Tuning a minibinder against a Burkholderiales transporter

The starting design is a helical minibinder of 81 residues, set against the strands and loops of a transporter from Burkholderiales. The target sequence may be just one domain of that protein. All structures here are computed, so every effect on binding is a prediction rather than a measurement.

Target: MRIANRFAMALGLTLAAMAAHAQVTVENAWVRATVPGQHATGAFMTLRAQTPARLVSAQSDAAGTTEIHEMALQGDVMKMRQIDGLDLPAGQDVELKSGGYHLMLLELKQQVRVGEQIPISLVLDVGGKRQTVRLQAPVRPLASRAPSGQPGHGMPGHENGKGPS

Starting design: GKEELAKALIDLYKDFTSKYEGDEKILAKRAGGKFSSVTPEDVEGMSLDELMRLLIQMVPFMSDEFAERFQKLYDMFEALQ

Folding the sequences together gives this model.
Amino acid sequence: MRIANRFAMALGLTLAAMAAHAQVTVENAWVRATVPGQHATGAFMTLRAQTPARLVSAQSDAAGTTEIHEMALQGDVMKMRQIDGLDLPAGQDVELKSGGYHLMLLELKQQVRVGEQIPISLVLDVGGKRQTVRLQAPVRPLASRAPSGQPGHGMPGHENGKGPS
Amino acid sequence: GKEELAKALIDLYKDFTSKYEGDEKILAKRAGGKFSSVTPEDVEGMSLDELMRLLIQMVPFMSDEFAERFQKLYDMFEALQ
Repeated sequence: MRIANRFAMALGLTLAAMAAHAQVTVENAWVRATVPGQHATGAFMTLRAQTPARLVSAQSDAAGTTEIHEMALQGDVMKMRQIDGLDLPAGQDVELKSGGYHLMLLELKQQVRVGEQIPISLVLDVGGKRQTVRLQAPVRPLASRAPSGQPGHGMPGHENGKGPS
Repeated sequence: GKEELAKALIDLYKDFTSKYEGDEKILAKRAGGKFSSVTPEDVEGMSLDELMRLLIQMVPFMSDEFAERFQKLYDMFEALQ
């Protein structure tokens, strides 16, 4: 029990230290499925930093390279560009979504299929210190309708009488 | 049929490229030079297979609305194979 008590203390300290380093949380991470012949796809998530942070880069073993992209509506035209980082203001949800900021997984090593989990590593700068957050992102269908396990419900353009979006 | 699908792919291409900027430079670079300056007139002369390959390269940049249109056309393309 004496050696076990020292391991329990060390484990407790390790867990507390890991919790203290996890100052950026990730929610609702997912990757868009691909068709055959497709060599890039998007990854999406919500980031929340407890103190000011910056997303510096991202990586995935599923891709040769990963880029941070911004899409922004400028007039009637959506403009896309790669950016070198993304500020995460304290206490604010920052969404990476289609039509906004997102990750682009490039040079995919193989097709990305629904039912798979895609590993993603995020490199963050928090108070001048680098931290890495690792996650597994579920793959969602290329064409995602309103979230539902029930076909036909809430589909825009169907005669089933839901108001269009 | 194949003619209807090709027209729909051309329409998708033209609609997407009229609403997005910056992505055509990315697409041109990733298309390996052969499609680096694809014009609306160029797509009118493409085969169904060429159109599908072009659109597949553009999918990563599509909004959910465009990706949904693409998926429907891709399913039709697969059914004709």

On one side of the interface, binder Lys19 and Glu21 form backbone hydrogen bonds with the target strand carrying Met78 and Met80, while binder Arg30 makes a salt bridge with target Glu67. In the binder's fourth helix, Ile56 rests on the target loop around Val35, and Pro60 and Phe61 meet target Met104. The fifth helix reaches target Leu142 and Ala143, and its Asp64 pairs with target Arg32.

Each round mutates the binder and compares it with the parent sequence, the best design so far.

Round 1 combines Y20W, F61Y, E68I and Y74M, and predicted affinity decreases sharply. The new side chains keep broadly similar partners, although binder position 20 trades target Met71 for Met80. Elsewhere, binder Gln57 gains a hydrogen bond to target His39, but binder Phe70 leaves target Val35 and Leu142. That lost hydrophobic packing may matter, though no single mutation can be blamed.

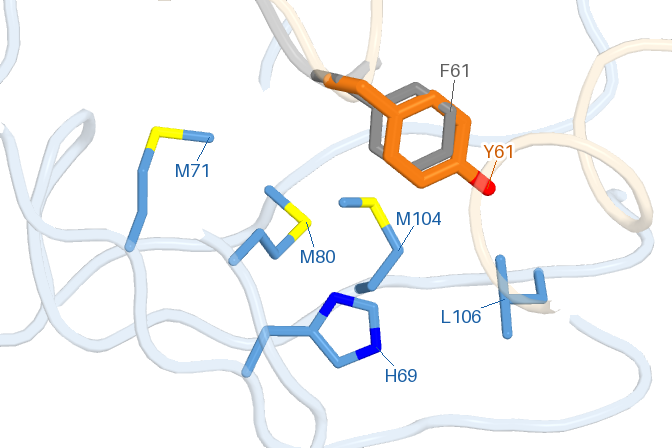
F61Y, with the old side chain in gray, the new one in orange, and target residues including Met80 and Met104 in blue. Throughout, dashed lines are the polar contacts of just the one model drawn; only those that persist from model to model count as bonds in the text.

Round 2 tries A67L, which is predicted to strengthen binding. In the binder's fifth helix, alanine only grazes the target, whereas leucine settles against target Arg32 and Leu142. The larger side chain probably fills space between Leu142 and the arginine's hydrocarbon stem, outweighing a lost hydrogen bond from binder Met62. A67L joins the parent sequence.

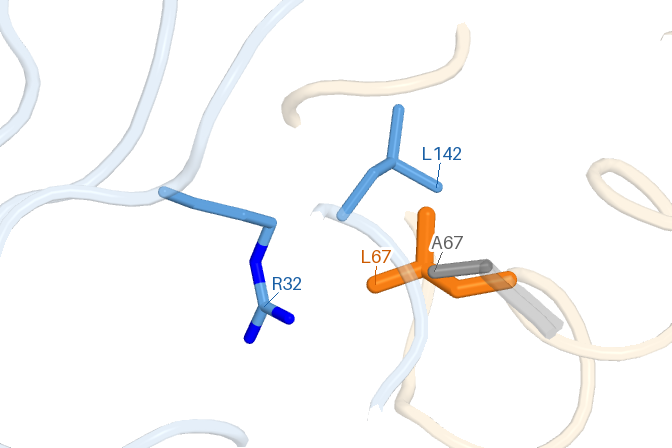
A67L beside target Arg32 and Leu142.

In round 3, I26E leaves predicted affinity about the same. Binder Ile26, in the second helix, lies against target His69, while the glutamate finds no lasting partner. A backbone hydrogen bond between binder Asp23 and target Met80 also goes, suggesting that neither contact is essential. The mutation is not kept.

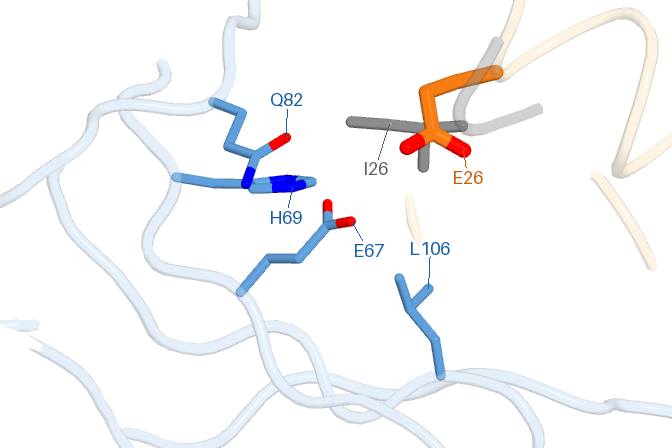
I26E with target Glu67, His69, Gln82 and Leu106.

Round 4 makes Q71S, with little effect on predicted binding. Glutamine in the binder's fifth helix leans on target Ala143, and the shorter serine only skims Ala143 and Arg145. This contact seems to contribute little, and the parent sequence stands.

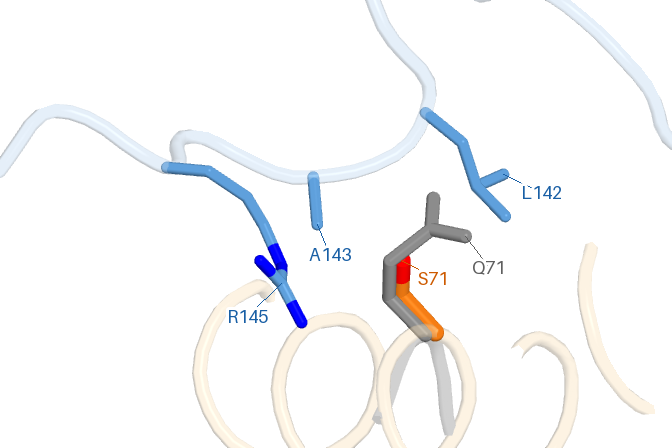
Q71S near target Leu142, Ala143 and Arg145.

Round 5 brings E21M, and predicted affinity holds steady. This binder loop position gives up its salt bridge with target Lys79 and its backbone hydrogen bonds to target Met78 and Met80. Binder Tyr20 gains contact with Met78, which may compensate, but the contacts do not fully explain the tolerance. The binder keeps Glu21.

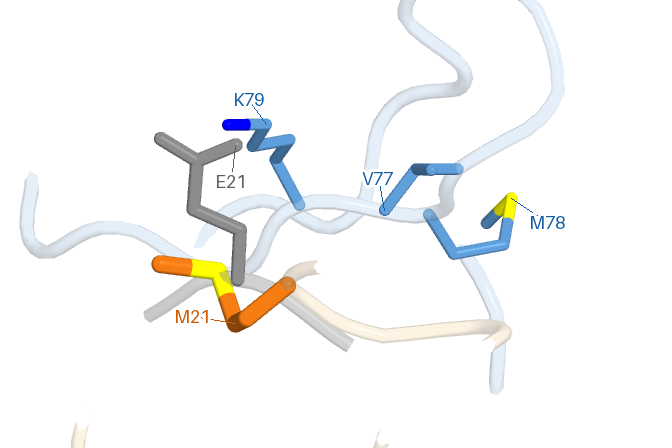
E21M alongside target Val77, Met78 and Lys79.

Round 6 groups T17S, K19Y, E21K and R30I, which together are predicted to leave binding much as it is. Binder Tyr19 adds packing against target Met78, and binder Ile30 reaches target Met104 as well as Leu106. However, binder Lys21 cannot keep the salt bridge to target Lys79, and position 17 stays out of contact. Gains and losses may cancel, and none of the mutations is adopted.

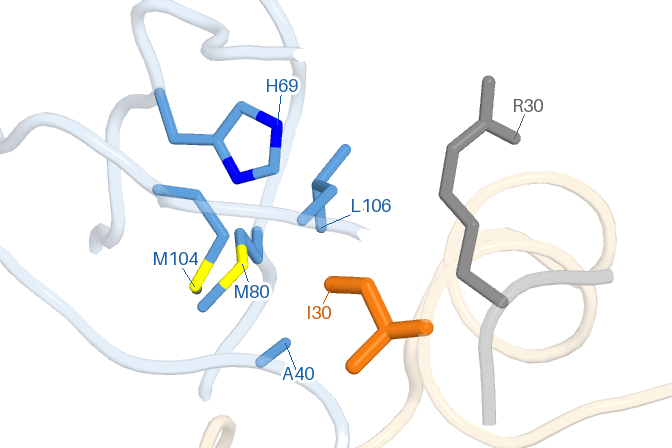
R30I near target His69, Met104 and Leu106, with the old binder laid onto the new pose.

Round 7 combines I26E, K29R, R30I and D49N, a set predicted to boost binding. Binder Arg29 forms a salt bridge with target Glu67, where lysine had no regular partner, and binder Ile30 touches target His69 in addition to Leu106. Binder Glu26 sits near the like charge of Glu67, and Asn49 makes no stable target contact.

I26E was neutral alone and R30I was part of a neutral group, so the new salt bridge is a plausible contributor, although no variant isolates it. All four mutations enter the parent sequence.

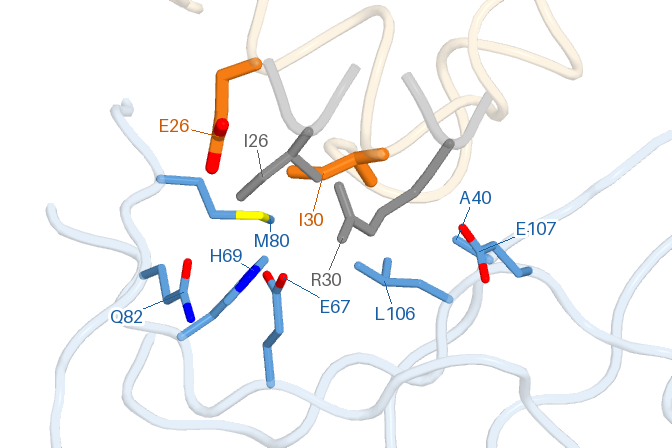
R30I and I26E with target residues including Glu67, His69 and Leu106.

Round 8 tests D23E, and predicted affinity decreases. The longer side chain in this binder loop reaches target Lys79, making a salt bridge that aspartate did not. Meanwhile, binder Tyr20 loses target Met80, and binder Glu21 loses its backbone hydrogen bond to target Met78. The new ion pair may come at the expense of the loop's overall fit, and Asp23 stays.

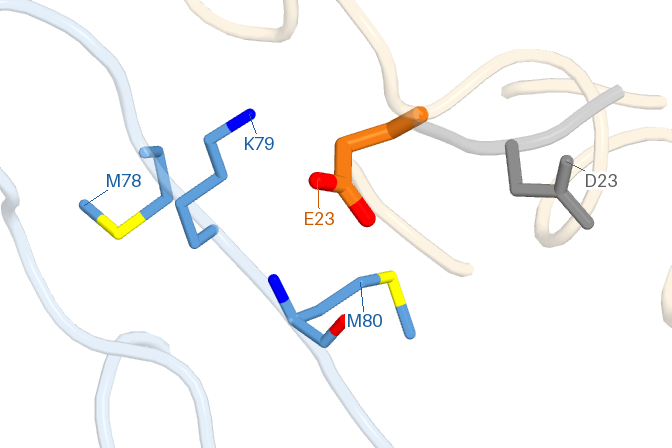
D23E next to target Met78, Lys79 and Met80.

Round 9 introduces I30Y, D64Q, E68V and Y74H, which are predicted to weaken binding greatly. Binder Tyr30 retains the isoleucine's packing and adds hydrogen bonds to target Glu67 and His69, while positions 68 and 74 change little in their contacts. Uncharged Gln64, however, abandons target Arg32 and Ser98 for the backbone of Ala143. Losing the aspartate's salt bridge and hydrogen bond is a likely cost, and the set is dropped.

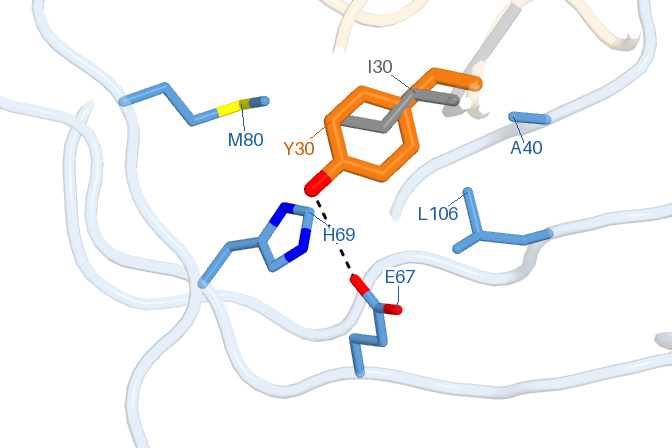
I30Y among target residues including Glu67, His69 and Leu106.

With E21D, F61W, D64E and L67N in round 10, predicted affinity decreases steeply. Binder positions 21 and 61 keep their existing contacts. Binder Glu64 preserves the negative charge but turns from target Arg32 and Ser98 toward Arg145 and Ala146, and polar Asn67 holds target Leu142 while letting go of Arg32. Leaving that arginine uncovered may explain much of the decline. The parent sequence is unchanged.

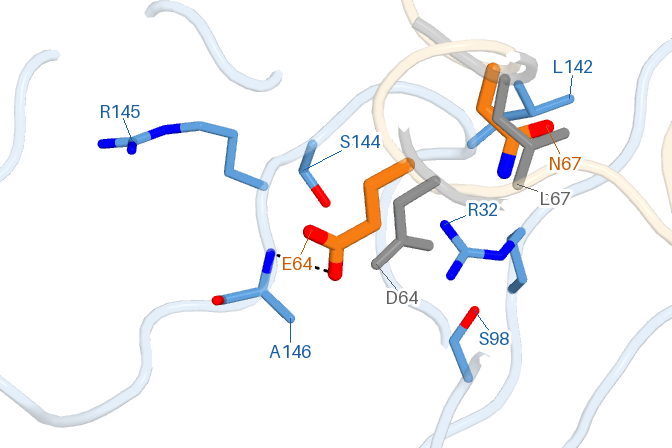
D64E and L67N with target residues including Arg32, Ser98, Leu142 and Arg145.

Round 11 applies E21Y, I56F, P60V and Q71W, and is predicted to diminish binding severely. In the parent sequence, Ile56 fits against target Val35, Gly37 and Gln38, and Pro60 against target Ala40 and Met104. Bulkier residues might crowd these sites, but the variant has no reliable modeled placement, so its contacts cannot supply an explanation. It is set aside.

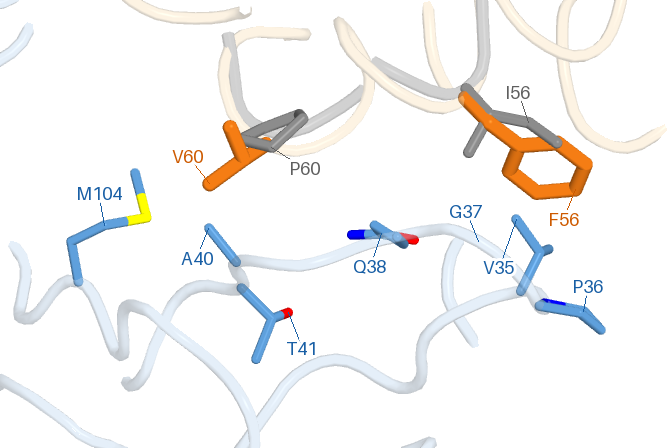
P60V and I56F near target Val35, Gln38, Ala40 and Met104, with the variant laid onto the earlier design's pose.

Round 12 tries Y20Q, E21Y, I56T and P60V, giving a large decrease in predicted affinity. Binder Gln20 keeps target Met78 but loses Lys79 and Met80, and Tyr21 lacks the glutamate's backbone hydrogen bond. Binder Thr56 no longer reaches target Val35, while Val60 retains the proline's partners. Smaller, more polar residues at 20 and 56 plausibly weaken the hydrophobic fit. Nothing is carried forward.

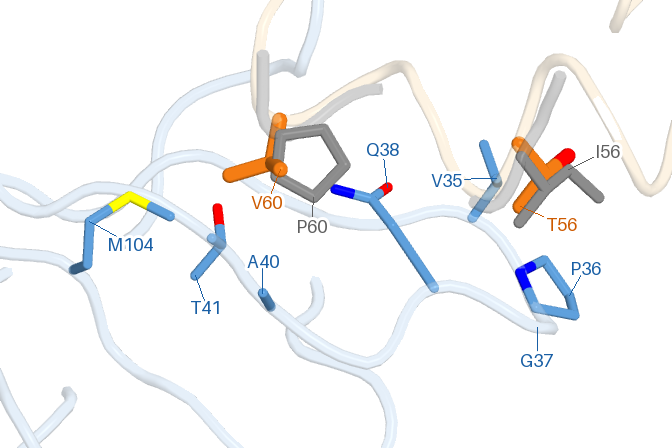
P60V and I56T with target residues including Val35, Gly37, Ala40 and Met104.

In round 13, K19I, E21F, L67E and F70Y are predicted to weaken binding substantially. Binder Leu67 and Phe70 both lie against target Leu142 in the parent sequence, and a charge or hydroxyl could be costly to bury there. That remains conjecture, because the variant's position on the target is uncertain. The parent sequence stays.

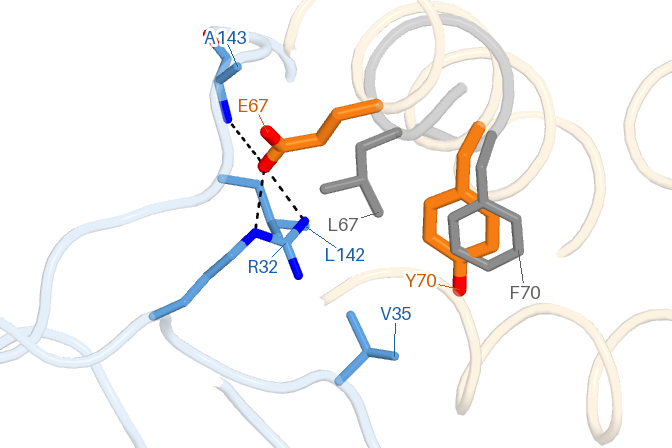
L67E and F70Y with target Arg32, Val35, Leu142 and Ala143.

Round 14 makes Y20R, I30V, I56L and D64E, and predicted affinity decreases markedly. These mutations alter binder residues that contact target Met80, Leu106, Val35 and Arg32, respectively. Apart from Y20R they are chemically conservative, but no dependable bound structure emerges to show which ones matter. None is retained.

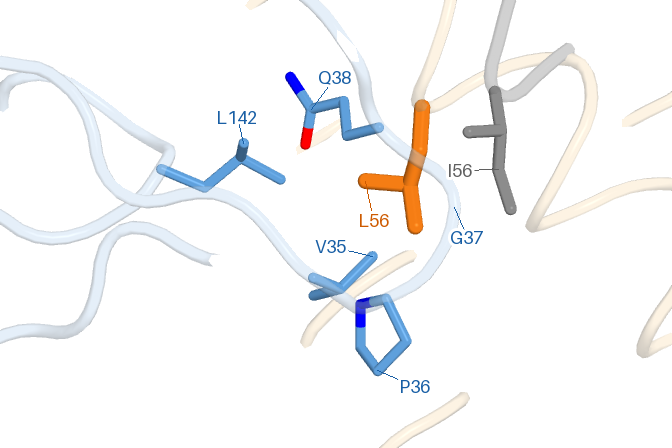
I56L beside target Val35, Pro36, Gly37, Gln38 and Leu142.

Round 15 tests L51V, and predicted binding is essentially unchanged. Neither leucine nor valine at this spot in the binder's fourth helix makes a persistent contact with the target, which probably explains the tolerance. Leucine remains.

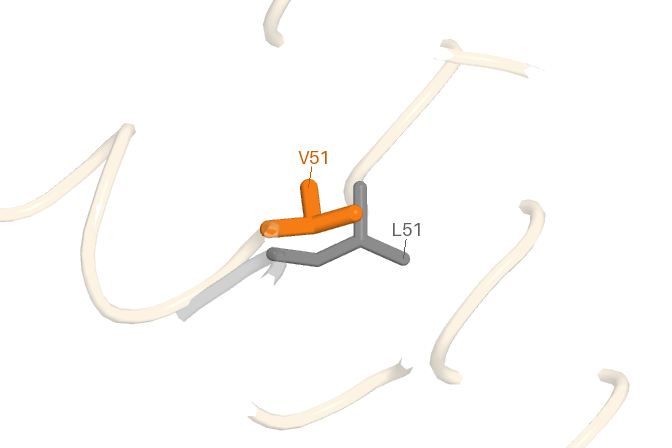
L51V, with no target residue close enough to be drawn.

Round 16 combines S18L, E21W, R29H and F61Y, which are predicted to diminish binding. Binder His29, shorter than arginine and usually neutral, loses the salt bridge to target Glu67, and binder Trp21 loses the backbone hydrogen bond to target Met78. Binder position 18 still only brushes target Val77. Binder Tyr61 adds contact with target Met104, apparently too little to compensate, and the set is discarded.

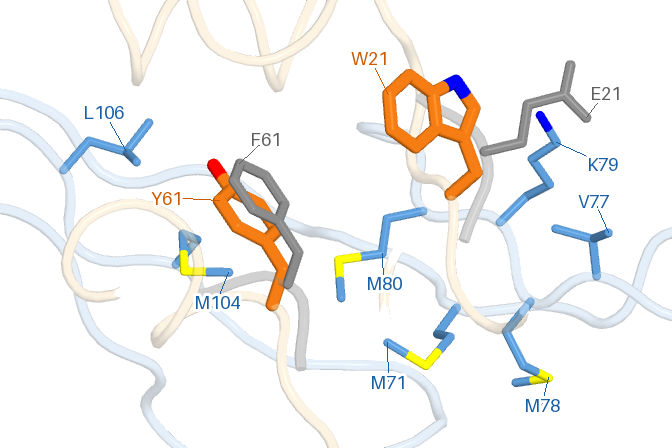
E21W and F61Y with target residues including Val77, Lys79, Met80 and Met104.

The best design overall comes from round 7 and carries I26E, K29R, R30I, D49N and A67L. It is predicted to bind much more strongly than the starting design.

Final design: GKEELAKALIDLYKDFTSKYEGDEKELARIAGGKFSSVTPEDVEGMSLNELMRLLIQMVPFMSDEFLERFQKLYDMFEALQ

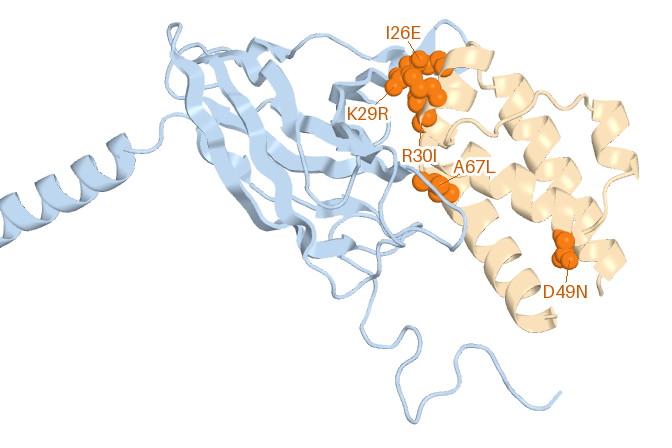
The whole final complex, with the target in pale blue, the binder in pale orange and side chains that differ from the start as orange spheres.

Against this target, the predictions favor well-fitted hydrophobic side chains supported by specific charge pairs. The clearest evidence is for leucine at binder position 67, against target Arg32 and Leu142. Grouped mutations suggest a short acidic residue at binder position 64 for target Arg32 and Ser98, and arginine at 29 for target Glu67, with isoleucine at 30 over target His69 and Leu106.

More tentatively, they favor keeping the binder's aromatic Tyr20 and Phe61 on the target's methionine-rich strand, binder Ile56 and Phe70 on target Val35, and compact Pro60 against target Ala40 and Met104. Binder positions 21, 26, 51 and 71 each tolerate the single substitution tried. The predictions argue against lengthening binder Asp23, and against combinations that replace Asp64 or put polar residues at 20, 56 or 67. An added salt bridge or hydrogen bond is no guarantee of higher predicted affinity when established contacts are lost along with it.